# Mutating a nanobody against an anti-sigma factor antagonist

A phenylalanine stands out among polar neighbours on a strand near the N-terminus of the target, an anti-sigma factor antagonist from Vibrionaceae. What should a nanobody offer such a surface?

Target sequence: MELHQFESNTNTLVLSVQGDMDAVGCRDIQPTIDQVIEQEHRQVHIDLAQVAFLDSSGIGAIVYLYKRLVEKERTMQIQNAHGQPLELLKLLRIENAIPVNSTTH

Starting nanobody: QGQLVESGGGLVQPGGSLRLSCADAGSSFSSSAMAWYRQAPGKERELVARIFPNGYPYYADFVKGRFTISRDNAKSTLYLQMNSLKPEDTAMYYCARYDVSRGRLKTYWGQGTRVTVSA

Structure prediction before any mutation:
């Protein structure tokens, strides 16, 4: 699993994920999560366009980042979720707290 | 910054093609994600395409298969092949490189190359 950070503007960080967000893929995700938390961007977008599989490890990482951003009055949304990841996000009702596939780009 | 130099812009008729290049003199090209952005007069800069270090691309919806982003890591050069150009593609086009240094995202921009699409 690879993680890349982008900006869409000075206030929005995009964290793009490539590969499976499972226990193996998420093994080394914490340093990047900490980097995103330490930065100042008001909004964070998690881009799942290139993620085919998401499990409880991936959900845990997403929710942890969300909680830490909310503590700092920052926002997060999930974009380009499809297939199995989208099904899991819907099953767990993540959309009730974190916008999923909103058209803000 | 002064390490990214775009070229290949110009005046073209609707339906025409252009190939933009971005030469990167920096040492981190092969390990950095890169992108093309554009800015039309009076509008904010918007993403056109992104590309991972391994060459995997992402495109904004308005591209609709008309543009192709690519990279040559051996030449430290990013490309944007633009086909089927429309007047609404008229903008200044910027190359961007994304580096993470000391836990901070740093974005480097080129000076831009102008693309004008008109009859």
């Amino acid at each position: 699993m690879e993680l890349h950070q982008f900006e869409s503007n000075t206030n929005t960080l995009v964290l793009s994920v490539q590969g499976d967000m499972d226990a193996v893929g998420c093994r080394d995700i914490q340093p990047t999560i900490d980097q995103v938390i330490e930065q100042e961007h008001r909004q964070v977008h998690i881009d799942l366009a290139q993620v085919a599989f998401l499990d409880s490890s991936g959900i845990g990482a997403i929710v942890y980042l969300y909680k830490r951003l909310v503590e700092k009055e920052r926002t997060m949304q999930i974009q380009n979720a499809h297939g199995q990841p989208l099904e899991l996000l819907k099953l767990l009702r993540i959309e009730n707290a974190i916008p999923v596939n909103s058209t803000t780009h | 910054q002064g390490q990214l130099v775009e070229s290949g812009g110009g005046l073209v008729q609707p339906g025409g093609s252009l190939r933009l290049s971005c030469a990167d003199a920096g040492s981190s090209f092969s390990s950095s994600a890169m992108a093309w952005y554009r800015q039309a007069p009076g509008k904010e800069r918007e993403l056109v395409a992104r590309i991972f270090p391994n060459g995997y691309p992402y495109y904004a919806d308005f591209v609709k298969g008309r543009f192709t982003i690519s990279r040559d890591n051996a030449k430290s050069t990013l490309y944007l092949q633009m086909n089927s150009l429309k007047p609404e593609d008229t903008a200044m086009y910027y190359c961007a490189r994304y580096d993470v240094s000391r836990g901070r995202l740093k974005t480097y921009w080129g000076q831009g190359t102008r693309v004008t699409v008109s009859a």

All structures here are computer models, and all effects on binding are predicted from them rather than measured. Each design makes one mutation in the parent sequence, meaning the best nanobody so far, and is compared with it. Numbering is sequential along each chain and follows no antibody scheme.

## Asparagine in place of Arg104

Q: The starting nanobody has no reliable modelled position on the target. What does asparagine in place of Arg104, in CDR3, do?

A: Predicted binding is weaker, so the parent sequence stays. A long, positive side chain becomes a short, neutral one, but neither version docks convincingly, so contacts cannot explain the result.

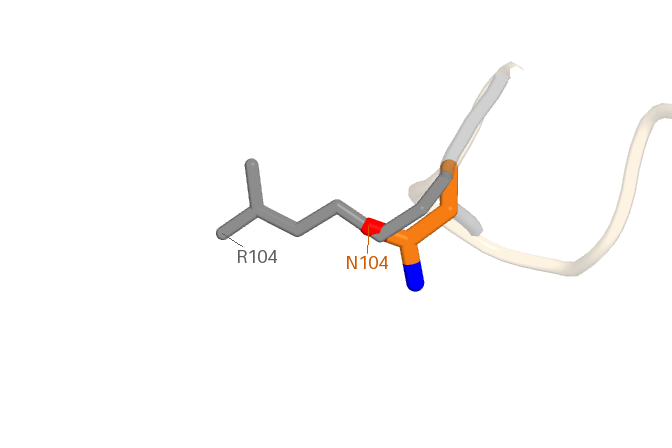
Asparagine (orange) in place of binder Arg104 (gray), with the old binder laid onto the new pose and no target residue (blue in close-ups) near enough to draw. In every panel, a dashed line is a polar contact in that particular model; some don't hold up in repeat predictions, and the text doesn't count them.

## Phenylalanine in place of Tyr98

Q: How does a design fare with phenylalanine in place of Tyr98, in CDR3?

A: It is predicted to bind more strongly and becomes the parent sequence. The previously unsettled nanobody now takes a defined position, with Phe98 against target Phe6 and Glu7. The mutation removes only a hydroxyl, which may have been costly to bury beside the target's ring.

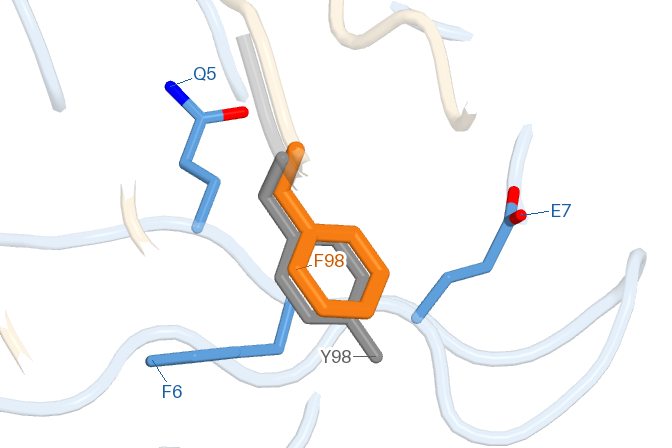
Phenylalanine in place of binder Tyr98, with target Gln5, Phe6 and Glu7.

## Arginine in place of Tyr56

Q: What follows from arginine in place of Tyr56, in CDR2?

A: Predicted binding is about the same, and the mutation is not kept. Arginine lies against target Gln18 and Gln50 just as tyrosine does, suggesting that a long side chain can stand in for the ring.

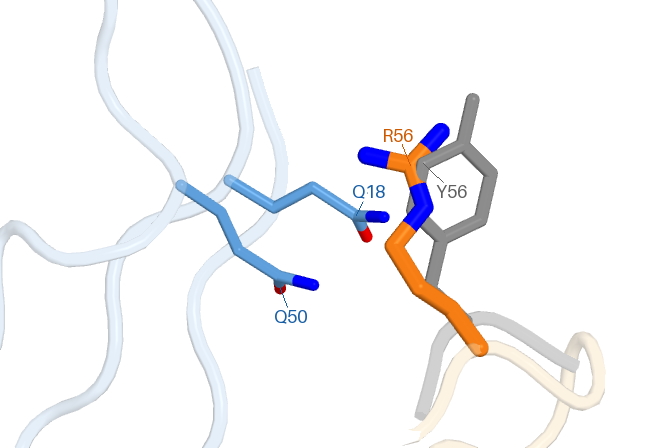
Arginine in place of binder Tyr56, with target Gln18 and Gln50.

## Tyrosine in place of Val100

Q: What happens with tyrosine in place of Val100, in CDR3?

A: Predicted binding is much weaker, and valine stays. Val100 rests against target Gln5, whereas the tyrosine design has no dependable docked position. The large ring probably does not fit the space that valine occupies.

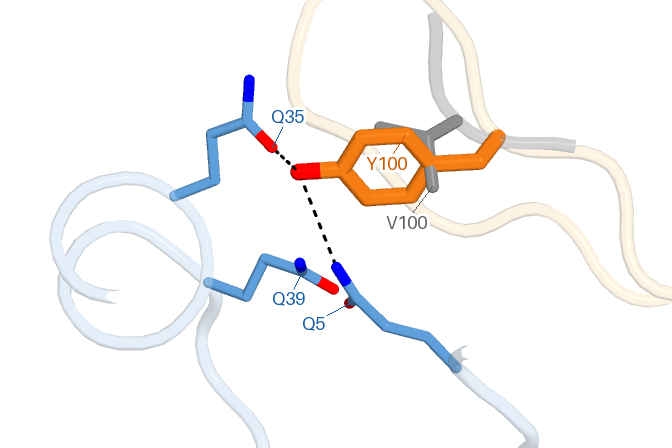
Tyrosine in place of binder Val100, with target Gln5, Gln35 and Gln39.

## Aspartate in place of Tyr58

Q: What is the effect of aspartate in place of Tyr58, in CDR2?

A: Predicted binding hardly changes, so the parent sequence stands. Tyr58 touches target Ala49 and hydrogen-bonds to target Asn80; aspartate instead brings a negative charge near target Asp47. Shifts in CDR3 may offset this: binder Gly103 and Arg104 gain hydrogen bonds to target Gln5 and Gln35, although Arg104 lets go of target Glu38 and Glu40.

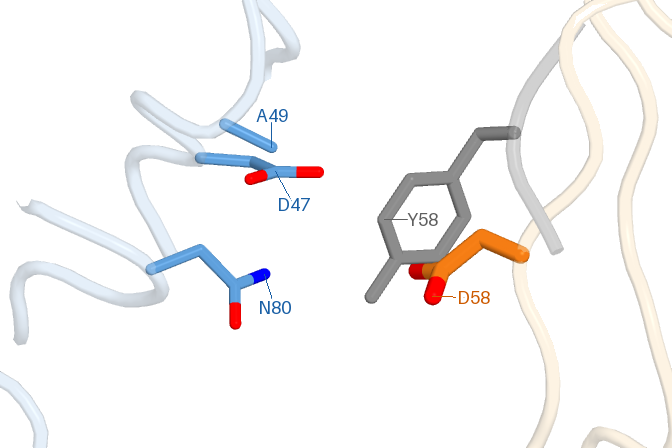
Aspartate in place of binder Tyr58, with target Asp47, Ala49 and Asn80.

## Proline in place of Arg50

Q: How does proline in place of Arg50, in CDR2, compare?

A: Predicted binding is stronger, and the mutation is carried forward. Arg50 touches target Phe6, hydrogen-bonds to target Ser16 and forms a salt bridge with target Asp47. Proline keeps only the Phe6 contact. Among other gains and losses, binder Leu47 reaches target Ser8 and binder Asn54 bonds to target Gln50. Arginine's polar contacts may not repay the cost of burying its charge, while compact proline may let its neighbours settle.

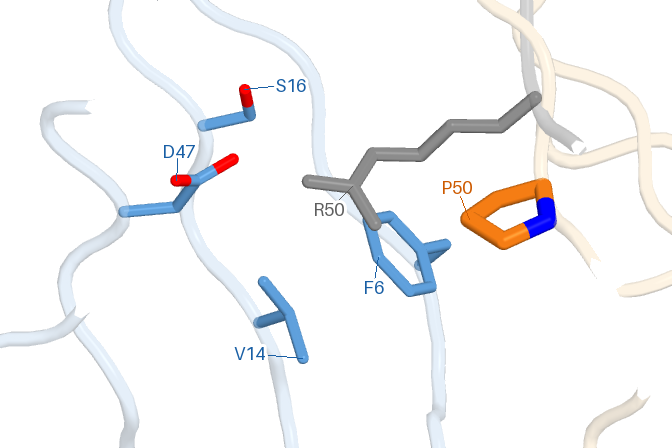
Proline in place of binder Arg50, with target Phe6, Val14, Ser16 and Asp47.

## Histidine in place of Asn54

Q: What comes of histidine in place of Asn54, in CDR2?

A: The design is level with the parent sequence in predicted binding and is set aside. Asparagine's hydrogen bond to target Gln50 gives way to histidine's bond and packing with target Glu2, plus a backbone bond to target Gln18. One polar arrangement seems to replace another of similar worth.

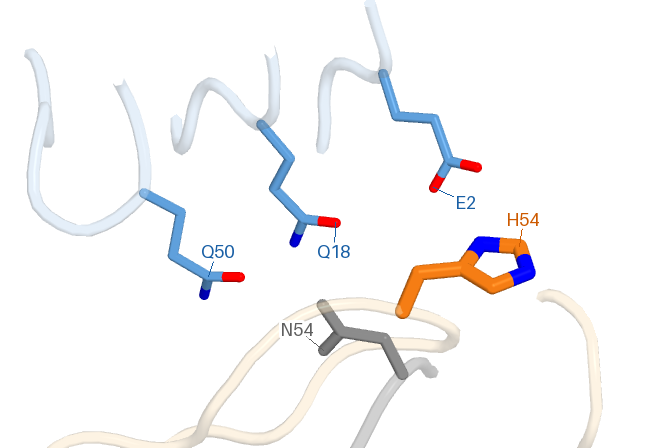
Histidine in place of binder Asn54, with target Glu2, Gln18 and Gln50.

## Threonine in place of Val100

Q: What does threonine in place of Val100 do in CDR3?

A: It strengthens predicted binding and joins the parent sequence. Both side chains rest against target Gln5. Elsewhere, binder Ala33 gains contact with target His4, and binder Phe98 loses contact with target Glu7. Threonine keeps valine's branched shape but swaps a methyl for a hydroxyl, which plausibly suits these polar surroundings, though no new hydrogen bond appears.

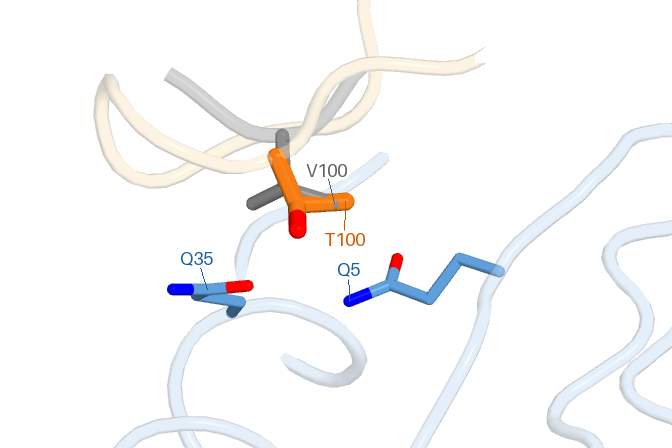
Threonine in place of binder Val100, with target Gln5 and Gln35.

## Asparagine in place of Thr100

Q: At the same position, how does asparagine in place of Thr100 fare?

A: Predicted binding weakens, so threonine remains. Asparagine gives up the packing against target Gln5 and hydrogen-bonds to the backbone of target Leu3. Binder Gly103 and Arg104 also gain hydrogen bonds, but a small, branched side chain fitted against Gln5 appears to matter more.

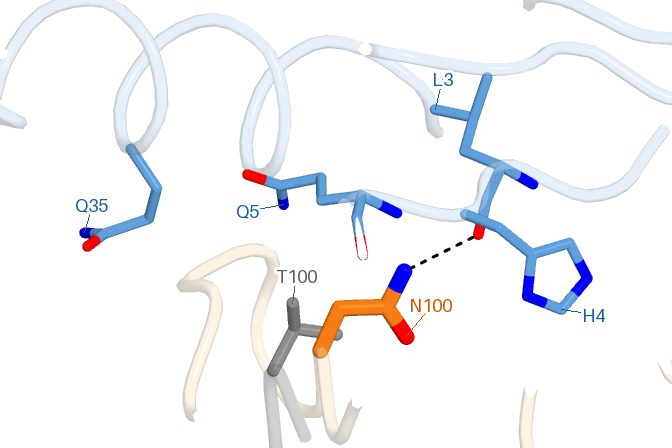
Asparagine in place of binder Thr100, with target Leu3, His4, Gln5 and Gln35.

## Valine in place of Tyr56

Q: What happens with valine in place of Tyr56, in CDR2?

A: Binding is predicted to be weaker, and tyrosine stays. Tyr56 now spans target Ala49 and Gln50, while valine reaches only Gln50. Binder Asn54 also loses its hydrogen bond, and binder Ala33 leaves target His4. Since arginine is tolerated here, reach seems more important than aromaticity.

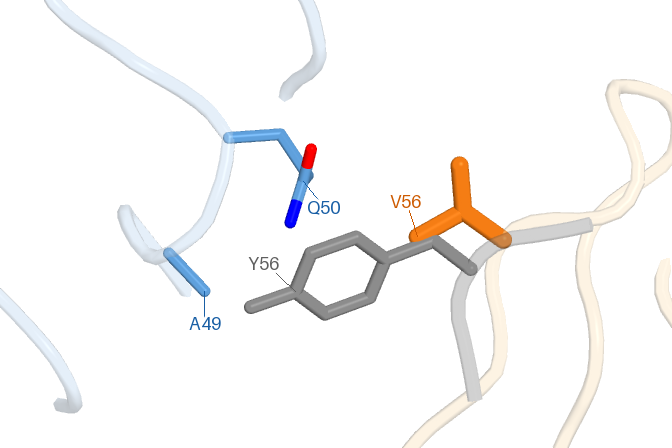
Valine in place of binder Tyr56, with target Ala49 and Gln50.

## Leucine in place of Pro53

Q: What is the effect of leucine in place of Pro53, in CDR2?

A: Predicted binding is far weaker, and the mutation is dropped. Proline sits against target His4, but leucine finds no lasting contact, and binder Asn54 switches its hydrogen bond from target Gln50 to Glu2. Proline restricts the backbone and may hold this loop in a shape that fits the target.

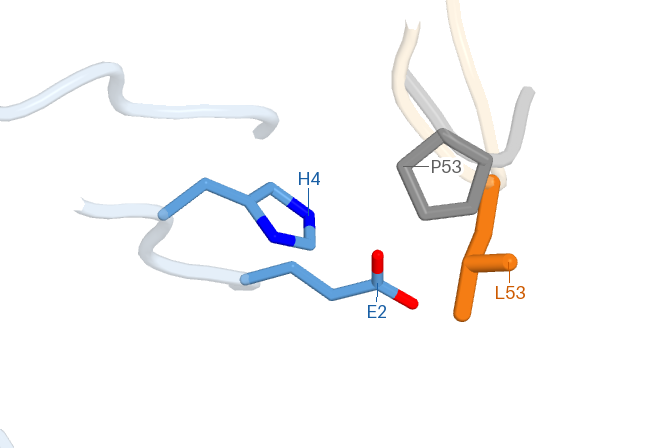
Leucine in place of binder Pro53, with target Glu2 and His4.

## Lysine in place of Tyr58

Q: What follows from lysine in place of Tyr58, in CDR2?

A: Predicted binding is essentially unchanged, and the parent sequence stays. Tyr58 here hydrogen-bonds to target Asp47 and lies against it and Ala49; lysine forms a salt bridge with Asp47 instead, while some CDR3 contacts rearrange. With both aspartate and lysine tolerated, charge at this position seems to count for little.

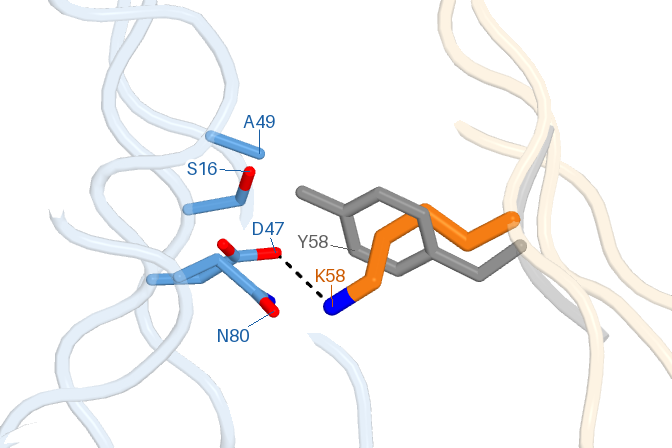
Lysine in place of binder Tyr58, with target Ser16, Asp47, Ala49 and Asn80.

## Valine in place of Ala33

Q: How does valine in place of Ala33, in CDR1, compare?

A: Stronger predicted binding makes this design the parent sequence. Alanine touches only target His4, whereas valine reaches Phe6 too, probably filling a gap beside the ring with nonpolar surface. Gains in CDR3 may contribute: the Gly103 backbone bonds to target Gln5, and Arg104 both bonds to and lies against target Gln35.

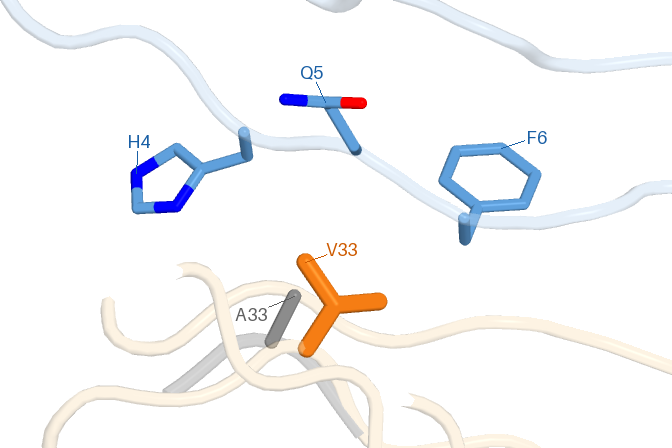
Valine in place of binder Ala33, with target His4, Gln5 and Phe6.

## Isoleucine in place of Pro50

Q: What comes of isoleucine in place of Pro50, in CDR2?

A: Predicted binding is weaker, so proline is retained. Isoleucine still touches target Phe6, but binder Val33 and Leu47 lose contact with that ring, and Leu47 also leaves target Ser8. Like arginine, it may be too bulky to let its neighbours close in.

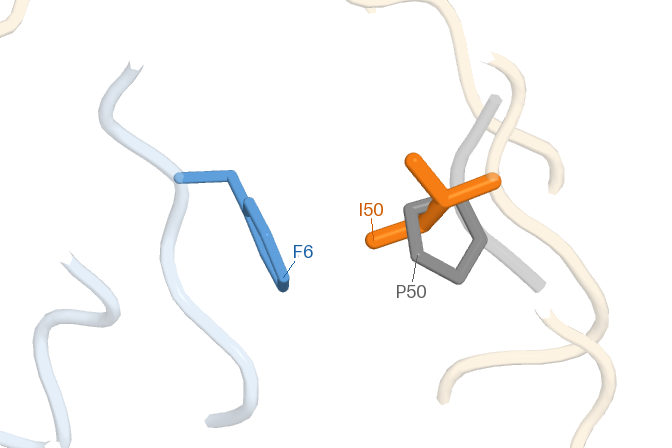
Isoleucine in place of binder Pro50, with target Phe6.

## Leucine in place of Asn54

Q: What does leucine in place of Asn54 do in CDR2?

A: It makes predicted binding much weaker and is not kept. Leucine cannot form asparagine's hydrogen bond to target Gln50 and only grazes target Gln18. Binder Leu47 and Tyr58 also lose their links to target Phe6 and Asn80, respectively. Given that histidine is tolerated, this position probably needs a side chain able to hydrogen-bond.

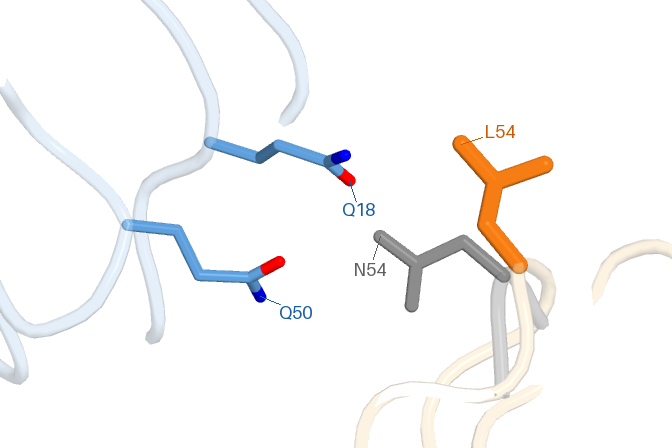
Leucine in place of binder Asn54, with target Gln18 and Gln50.

## Histidine in place of Phe52

Q: How does a design fare with histidine in place of Phe52, in CDR2?

A: Its predicted binding is far weaker, and phenylalanine stays. Phe52 lies against target His4, Phe6 and Ser16. Histidine keeps His4 and Ser16, even hydrogen-bonding to the serine, but loses Phe6, while binder Tyr58 and Arg104 lose hydrogen bonds. A polar ring seems a poor substitute for nonpolar contact with target Phe6.

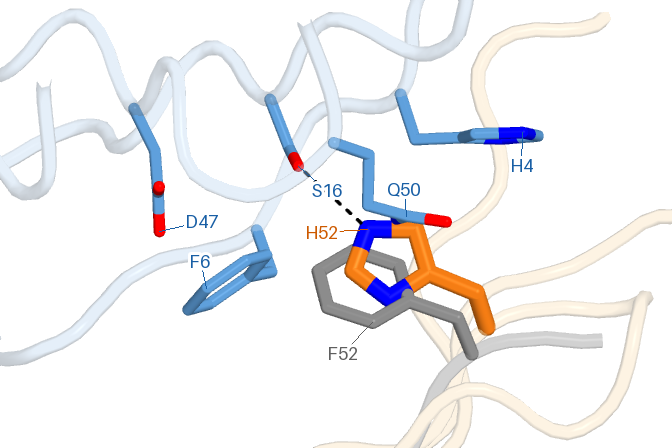
Histidine in place of binder Phe52, with target His4, Phe6, Ser16, Asp47 and Gln50.

## Leucine in place of Phe52

Q: At the same position, what happens with leucine in place of Phe52?

A: Predicted binding is about equal, and the parent sequence is retained. Leucine loses target His4 but keeps Phe6 and Ser16, and binder Tyr58 takes up contact with Phe6 as binder Leu47 leaves it. Set beside histidine, this suggests that nonpolar contact with target Phe6 matters more than having a ring.

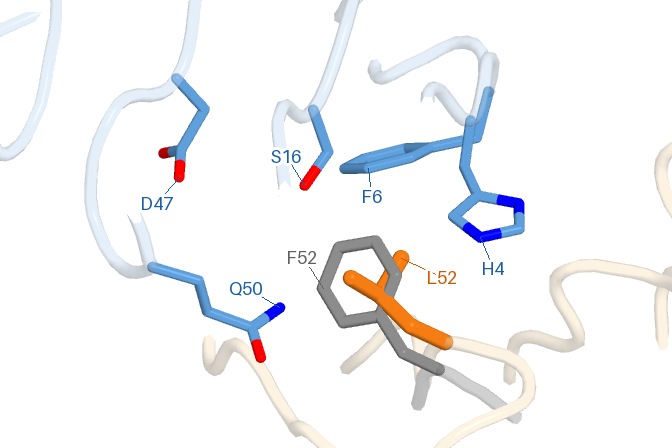
Leucine in place of binder Phe52, with target His4, Phe6, Ser16, Asp47 and Gln50.

## The resulting nanobody

The best design carries valine in place of Ala33, proline in place of Arg50, phenylalanine in place of Tyr98 and threonine in place of Val100. Its predicted binding is much stronger than the starting nanobody's, with moderate confidence in the modelled interface.

Final sequence: QGQLVESGGGLVQPGGSLRLSCADAGSSFSSSVMAWYRQAPGKERELVAPIFPNGYPYYADFVKGRFTISRDNAKSTLYLQMNSLKPEDTAMYYCARFDTSRGRLKTYWGQGTRVTVSA

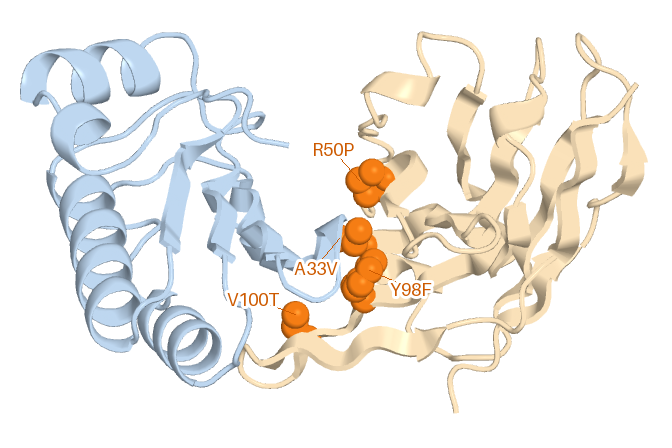
The whole final complex, with the target pale blue, the binder pale orange and side chains that differ from the start as orange spheres.

## What this target wants from a binder

The predictions favor a close-fitting nonpolar cluster around target Phe6, formed by binder Val33, Leu47, Pro50, Phe52, Phe98 and Leu105. They prefer valine to alanine at 33, compact proline at 50, phenylalanine or leucine at 52, and a ring without a hydroxyl at 98.

Around that cluster, they favor binder Pro53 against target His4, a hydrogen-bonding side chain at 54, a long one at 56, and small, branched threonine at 100 against target Gln5. Binder position 58 tolerates tyrosine or either charge. Arginine is preferred to asparagine at 104, though that comparison comes from designs with no settled position.

The changes to avoid, by these predictions, are bulk at binder positions 50 and 100, histidine at 52, leucine at 53 or 54, and a short side chain at 56. An added hydrogen bond or salt bridge does not by itself mean stronger predicted binding, especially when it costs packing against target Gln5 or Phe6.